# Reshaping a minibinder against a DUF6036 protein

The target was a DUF6036 domain-containing protein from the Bacteroidota/Chlorobiota group.

Target sequence: MLSNEFKEFARLLNDQKVEYLLVGGYAVVLYGYVRYTGDIDFWINPTKKNAAKVVEVLNDFGFGSLDLGVEDFTKEDQIIQLGYPPNRIDIITSVTGLTFSDSYSNRNSFTIEGVAIQTISLEDLKKNKKASGRYKDLDDLENL

Starting binder: QEFDSPEEAEEEFLADAAELKKRGESFYVRVVFEDPDDGNVYIFILHYDAKTGRDNFVTKRQR

Predicted complex (target, then binder):
Amino acid sequence: MLSNEFKEFARLLNDQKVEYLLVGGYAVVLYGYVRYTGDIDFWINPTKKNAAKVVEVLNDFGFGSLDLGVEDFTKEDQIIQLGYPPNRIDIITSVTGLTFSDSYSNRNSFTIEGVAIQTISLEDLKKNKKASGRYKDLDDLENL
Amino acid sequence: QEFDSPEEAEEEFLADAAELKKRGESFYVRVVFEDPDDGNVYIFILHYDAKTGRDNFVTKRQR
Repeated sequence: MLSNEFKEFARLLNDQKVEYLLVGGYAVVLYGYVRYTGDIDFWINPTKKNAAKVVEVLNDFGFGSLDLGVEDFTKEDQIIQLGYPPNRIDIITSVTGLTFSDSYSNRNSFTIEGVAIQTISLEDLKKNKKASGRYKDLDDLENL
Repeated sequence: QEFDSPEEAEEEFLADAAELKKRGESFYVRVVFEDPDDGNVYIFILHYDAKTGRDNFVTKRQR
């Protein structure tokens, strides 16, 4: 189950036709390993065209005054966290062990309370968890 | 650098911003924290609009 705030952000991503994939803990829960997860993680395609759409989403979501531009969403290895802890929205430009174009072509769509959520495939989620290799990632991998 | 973690740096940043809100004026603050443990650079950004009472807060992490 997603908070109203997370659902609204996902709706904005869809309305602007942003290329994104849900990854991380919420994807783990969607594939059946139910455990606490806090932040919601959206991996975005780091192209200039897609980044411009992300900036529009941020403006519509109320984050337009924070000096965020296209360049923040086209560089690799960036994480932009929106809001106060806990339970933030993370926008990520890289995922360990994967390329966006390949993972996006294999995406699954889940509908949660009327909102379509584009999600990393189970195979790619497992690949990411194996490549990341932290204890929490290996625990997730064992239970997926 | 007085902080051992990005979480501690963030808490201090937000506490300082809360004090600034007491002045009743709009402000924009940006603080950079380089974490000695992981080498990442964290940028904390907050804008407060005194007319509406709203703020927006973002953290950027760069490797």

The structures and binding effects described here, however believable, were computed rather than measured.

## The third strand and the first helix

The first mutant, V58I, left predicted affinity about the same. Position 58 sat on the binder's third strand, which paired with a target strand through backbone hydrogen bonds. Valine lay against the target's hydrophobic F63, L66, L68 and L82, and the slightly larger isoleucine reached the same residues. The starting design remained the current lead.

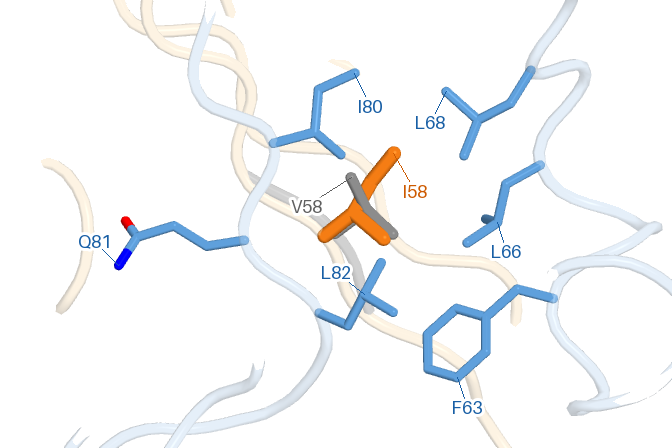
V58I near the target's F63, L66, L68 and L82, with the old side chain in gray, the new one in orange and target residues in blue. Only one of the repeated predictions is pictured each time, with dashes for its possible hydrogen bonds; the discussion ignores those that don't recur across predictions.

Combining E10Q, L14Y, I45M and V58I was predicted to be severely damaging. In the binder's first helix, Q10 traded a salt bridge with the target's R88 for a hydrogen bond and let go of P85, while Y14 still lay against the target's Y84. On the second strand, M45 only grazed the target's L66 and L68, and farther away the binder's Q62 lost the target's Q78. V58I had been harmless alone, but the loss could not be pinned on any one substitution.

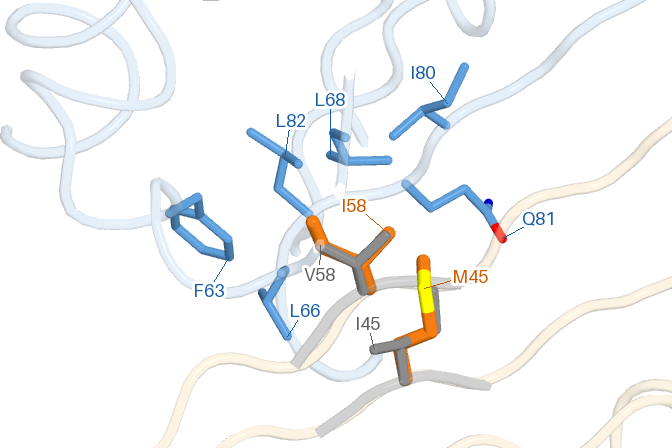
V58I and I45M with the target's F63, L66, L68, I80 and L82.

K21Y made no real difference by the score. The helix lysine had hardly reached the target's Y84, whereas tyrosine hydrogen-bonded to it, and the binder's T59 gained a hydrogen bond to the target's R88. Such bonds may only replace bonds to water, which could explain why they earned nothing. The substitution was not kept.

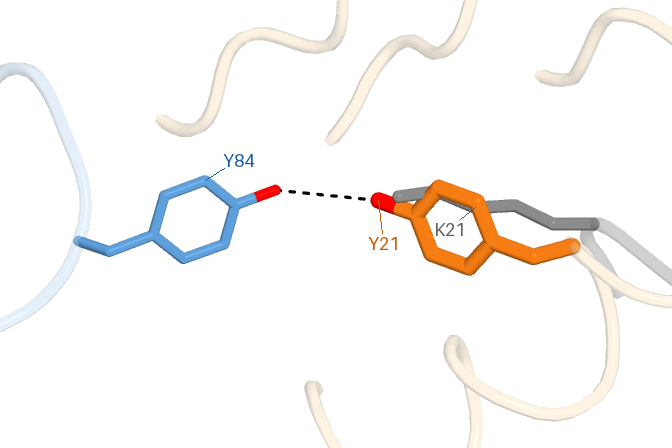
K21Y beside the target's Y84.

With E10R, the modelled interaction got weaker. Glutamate had rested on the target's P85 and paired with R88, but arginine found no lasting partner, probably because it brought a positive charge toward another. The binder's T59 picked up the target's Q81, while V58 slipped off the target's L82.

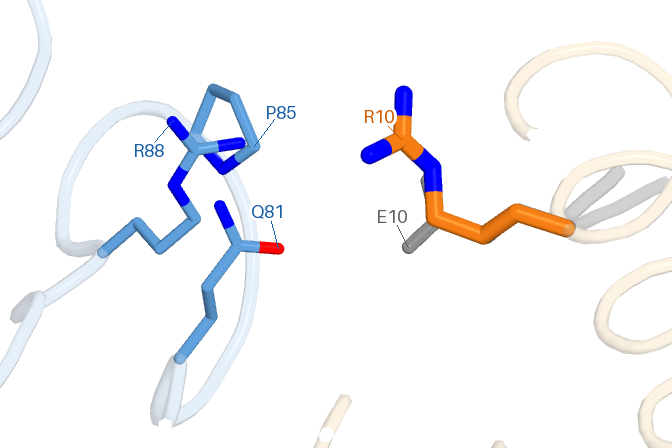
E10R with the target's Q81, P85 and R88.

## The second strand and the flanking residues

The mutant carrying Y28N, I45M, H47R and T59V was predicted to be tolerated, without displacing the current lead. On the second strand, R47 preserved histidine's hydrogen bond to the target's S65 and added contact with L66, while M45 loosened its hold on L66. On the first strand, N28 stayed at the fringe of that target loop. V59 kept its pairing with the target's Q81, a backbone bond that needs no particular side chain, although the binder's V58 again lost the target's L82.

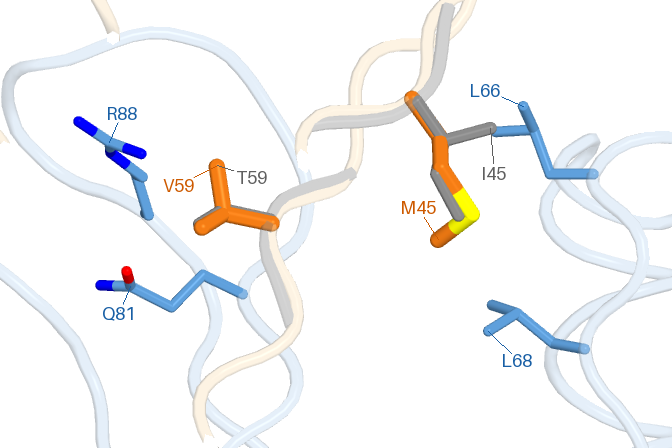
T59V and I45M with the target's L66, L68, Q81 and R88.

E10Q, R54M and K60L together also left predicted affinity essentially unchanged, and were set aside. Leucine at 60 still lay against the target's L68 and I80 but could not form lysine's salt bridge with D72. Q10 again offered only a hydrogen bond to the target's R88, and position 54 made no persistent contact either way. Neither salt bridge looked indispensable, so the trouble with E10R may have been the reversed charge more than the missing pair.

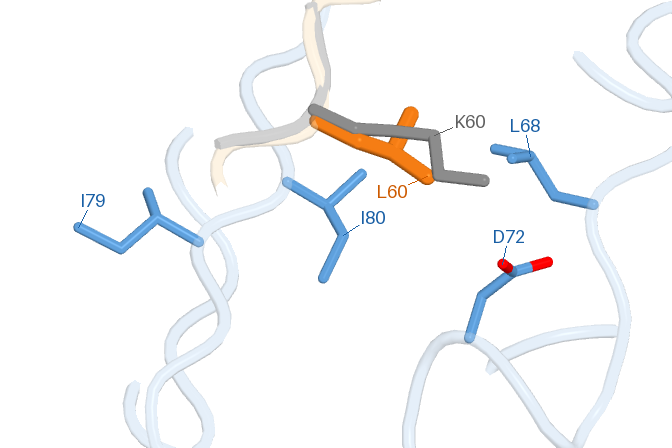
K60L with the target's L68, D72, I79 and I80.

## Along the paired strands

R61I was superior by the score and became the current lead. Arginine on the third strand had made a backbone hydrogen bond with the target's I79 and rested against its side chain. Isoleucine did both and also reached the target's Q81. Hydrophobic residues branched close to the backbone favor strand geometry, and one plausibly suited I79 better than a flexible, charged chain.

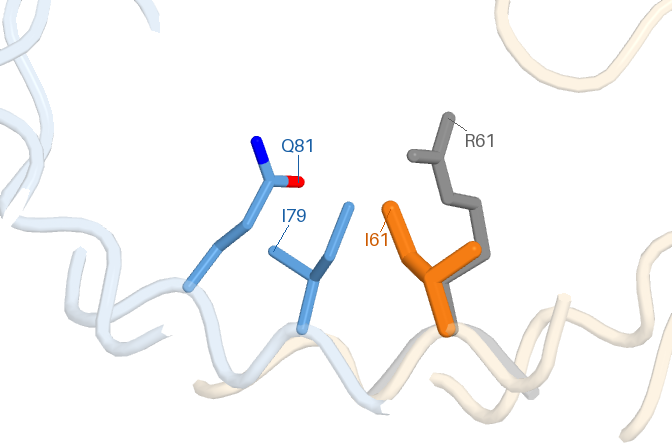
R61I with the target's I79 and Q81.

Adding I45L, F57Y, V58A and R63Q raised predicted affinity again, and all four were carried forward. Y57 kept phenylalanine's backbone bond to the target's G83 and its packing against G83 and Y84. A58 gave up the target's F63, L66 and L68, retaining only L82, while L45 remained marginal. Terminal Q63 held on to the target's D77 and I79 but lost arginine's bond to the S94 backbone.

The clearest gain was elsewhere: the binder's Y28 now hydrogen-bonded to the backbone of the target's L66. A smaller residue at 58 may have let that loop settle differently, although no mutant isolated the effect.

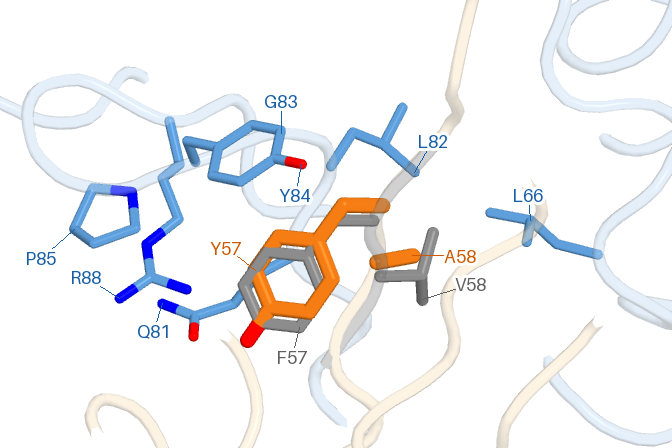
F57Y and V58A with the target's L66, L82, G83 and Y84.

## The target's G62–L66 loop and the adjoining strand

The modelled interaction got stronger with E12Q, N56Q and T59V, and this mutant became the current lead. Asparagine at 56, on the third strand, had bonded to the target's G62 backbone and touched F63 and L66. Glutamine, one carbon longer, retained these contacts and added hydrogen bonds to the G64 and S65 backbone and the S65 side chain. Meanwhile the binder's H47 lost its own bond to the target's S65.

Q12 had no stable contact with the target, and V59 simply maintained the strand pairing. An amide reaching along the loop's backbone was therefore the likeliest explanation, though N56Q was not tested alone.

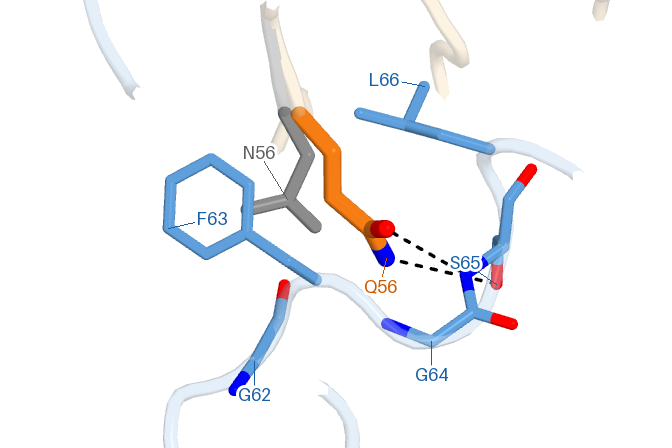
N56Q along the target's G62, F63, G64, S65 and L66.

A58L, K60R and I61A, all on the third strand, gave a much lower predicted affinity. L58 spread across the target's F63, L66, L68, I80 and L82. R60 kept the salt bridge to the target's D72 and exchanged L68 for Q78 and I80, but came close to the positive K75. A61 kept its backbone bond while losing side-chain contact with the target's I79 and Q81.

The binder's Y28 also lost its hydrogen bond to the target loop, and Q56 lost part of its network there. Leucine may have nudged the loop away, but the truncation at 61 or the charge repulsion could equally have mattered.

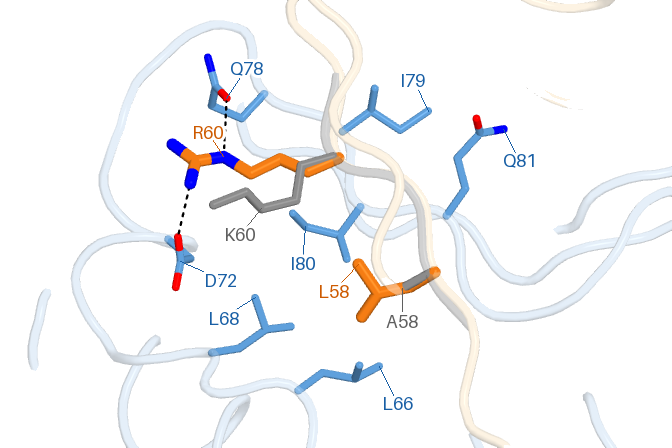
A58L and K60R with the target's L66, L68, D72, Q78 and I80.

## Around the target's Y84 and R88

The mutant with H47F, Y57L and V59F was inferior by the score. F47 still touched the target's S65, and L57 kept tyrosine's contacts with G83 and Y84. The bulky F59 added packing against the target's Q81 and R88, and the binder's L45 drew closer to the target's L66 and L68. However, the binder's E10 lost the target's P85, and I61 lost Q81. Phenylalanine may have crowded its neighbors, or the aromatic ring at 57 may have been missed.

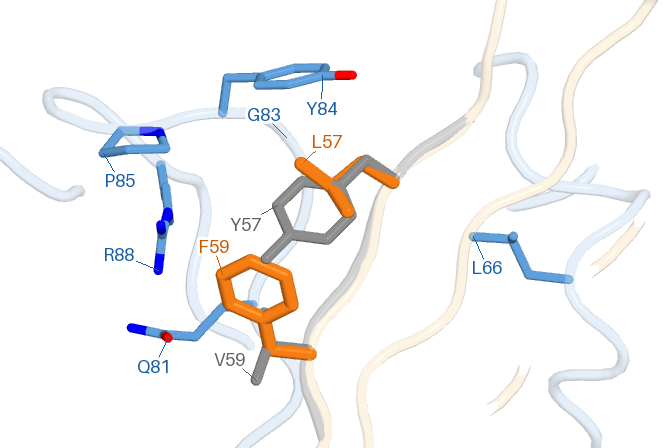
Y57L and V59F with the target's Q81, G83, Y84, P85 and R88.

Y57K on its own was predicted to be damaging. Lysine kept the backbone bond to the target's G83 and the contact with Y84, but no longer lay against G83 and placed a positive charge near R88. The binder's E10 lost the target's P85, and Q56 lost its bonds to the G64 and S65 backbone. Repulsion and the loss of a flat ring were both plausible causes.

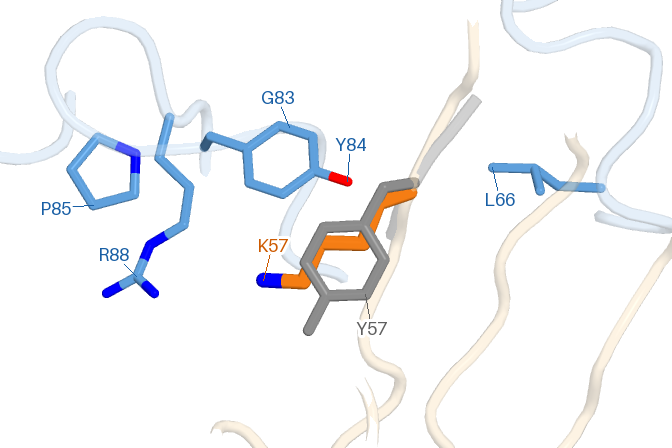
Y57K with the target's G83, Y84, P85 and R88.

## Side chains around the rim

Y28F was predicted to be tolerated, and the current lead stayed in place. Removing the hydroxyl eliminated the hydrogen bond to the target's L66 backbone, while the ring still rested on L66. That bond evidently contributed little, making it a poor explanation for the earlier gain and loss that accompanied it.

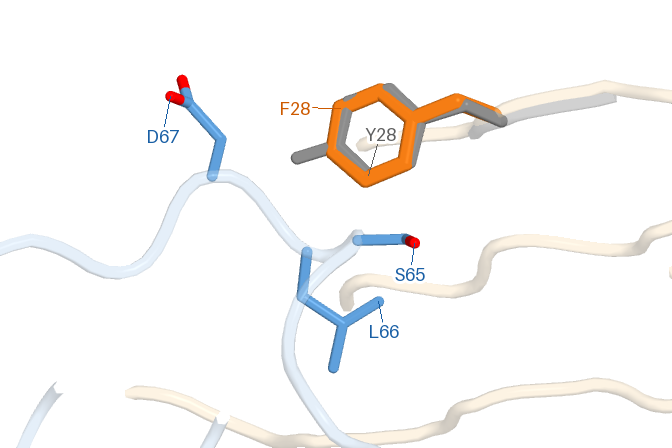
Y28F with the target's S65, L66 and D67.

L45M, L46M and I61V came out about level by the score and were not adopted. The second-strand leucines had only brushed the target, whereas M45 settled against its L68 and M46 against its Y84. V61 kept the backbone bond to the target's I79 but lost the packing with I79 and Q81, and the binder's K60 lost the target's L68. Gains and losses may have cancelled, or valine's preference for strands may have sufficed.

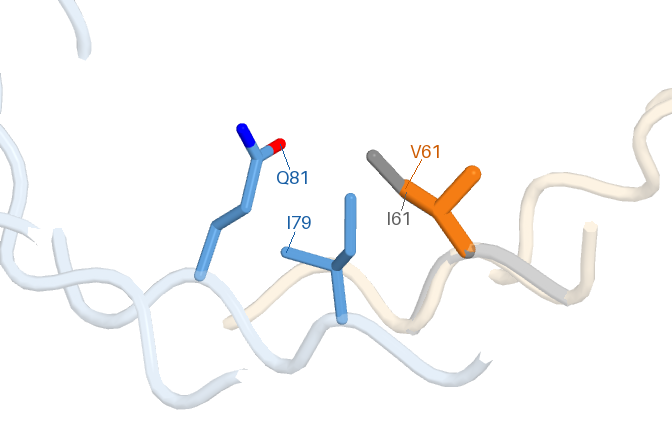
I61V with the target's I79 and Q81.

Predicted affinity hardly moved with L14M, so leucine stayed. Both side chains reached from the helix to the target's Y84, suggesting that either medium-sized hydrophobic residue could cover that ring.

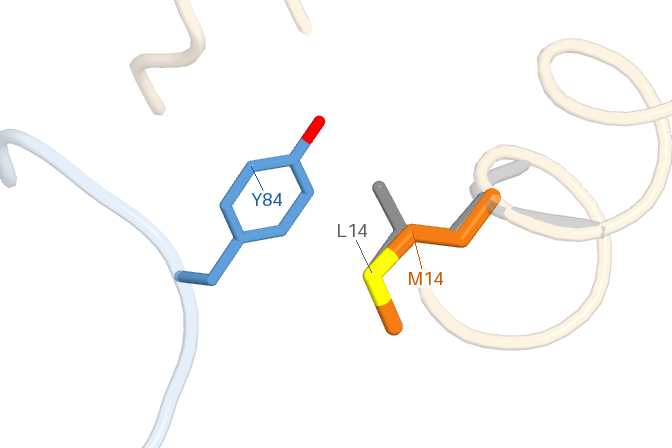
L14M beside the target's Y84.

## The strand, its tail and the loop contacts

The modelled interaction became far weaker with Y57F, A58G, Q62H and Q63G. F57 kept its backbone bond to the target's G83 and still touched Y84, but no longer rested on G83. H62 preserved the contact with the target's Q78. G58 lost firm contact with the target's L82, and G63 gave up the backbone bond to D77 and the packing against D77 and I79. The binder's Q56 also shed some loop hydrogen bonds. The flexible glycines may have loosened the strand at its middle and end, though neither was tested separately.

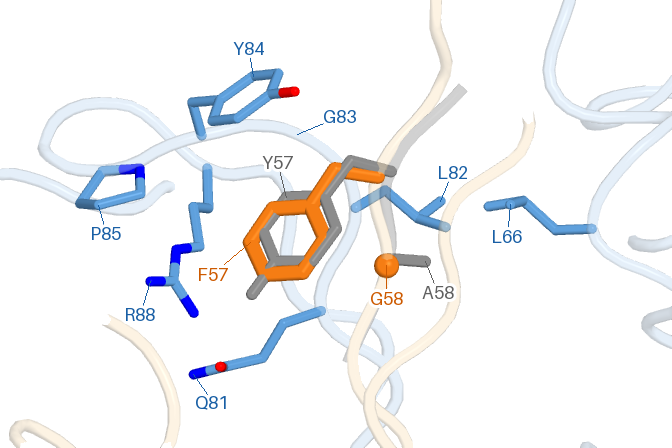
Y57F and A58G with the target's L66, L82, G83 and Y84.

E10M, Y28W and Q56Y together lowered predicted affinity. M10 still touched the target's P85 but could not pair with R88, and W28 lost steady contact with the target. Y56 lay against the target's G62 and F63 with none of glutamine's hydrogen bonds. The binder's H47 regained its bond to the target's S65, and L45 and K60 added packing, without making up the difference. The loss fitted a loop that prefers an amide at 56, although the other substitutions may have contributed.

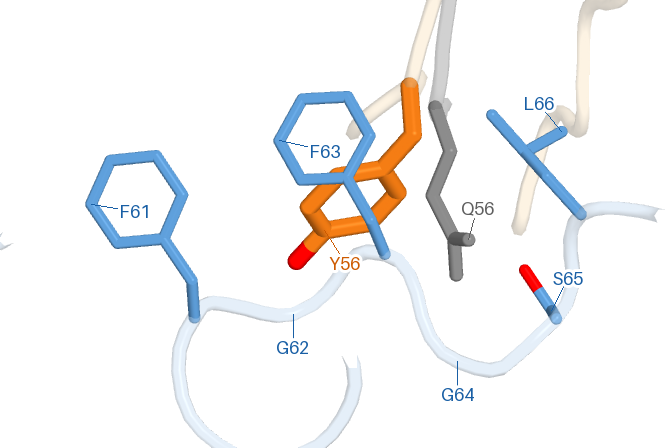
Q56Y with the target's G62, F63, G64, S65 and L66.

## What the target wants from a binder

The best design overall carried E12Q, I45L, N56Q, F57Y, V58A, T59V, R61I and R63Q. It was far superior to the starting binder by the score, and its interface was predicted with confidence.

Final binder: QEFDSPEEAEEQFLADAAELKKRGESFYVRVVFEDPDDGNVYIFLLHYDAKTGRDQYAVKIQQ

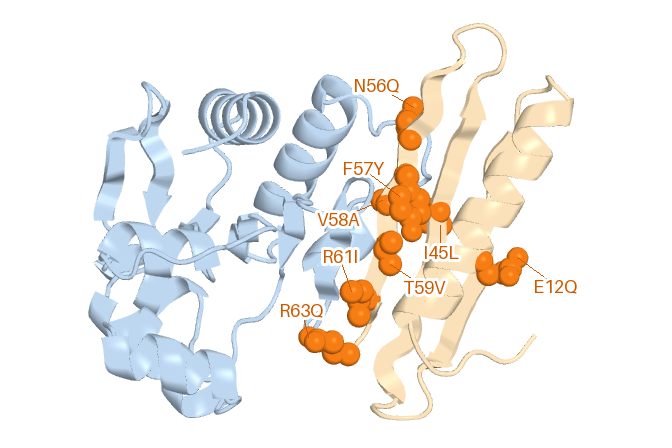
The final complex, with the target in pale blue, the binder in pale orange and side chains that differ from the start as orange spheres.

The predictions favor a binder strand whose positions 57, 59, 61 and 63 pair with the backbone of the target's G83, Q81, I79 and D77. A branched hydrophobic residue at 61 suited the target's I79, and isoleucine there was the only substitution shown to help on its own. The best design also had glutamine at 56 to bond along the target's G62–S65 stretch, an aromatic ring at 57 against G83 and Y84, alanine at 58 facing L82, and a compact valine at 59. These arrived in groups, so their individual worth is less certain.

Around that strand, the models accepted leucine or methionine at binder position 14 against the target's Y84, and tyrosine or phenylalanine at 28 against its L66. The salt bridges from the binder's E10 to R88 and K60 to D72 fitted well but appeared replaceable.

The clearest thing to avoid is positive charge near the target's R88, whether from binder position 10 or 57. Glycine at 58 or 63, leucine at 58, alanine at 61 and large rings at 56 or 59 are also suspect, though each appeared only in combinations. Extra contacts alone did not reliably raise predicted affinity; the favored designs kept the strand paired and the neighboring loop engaged.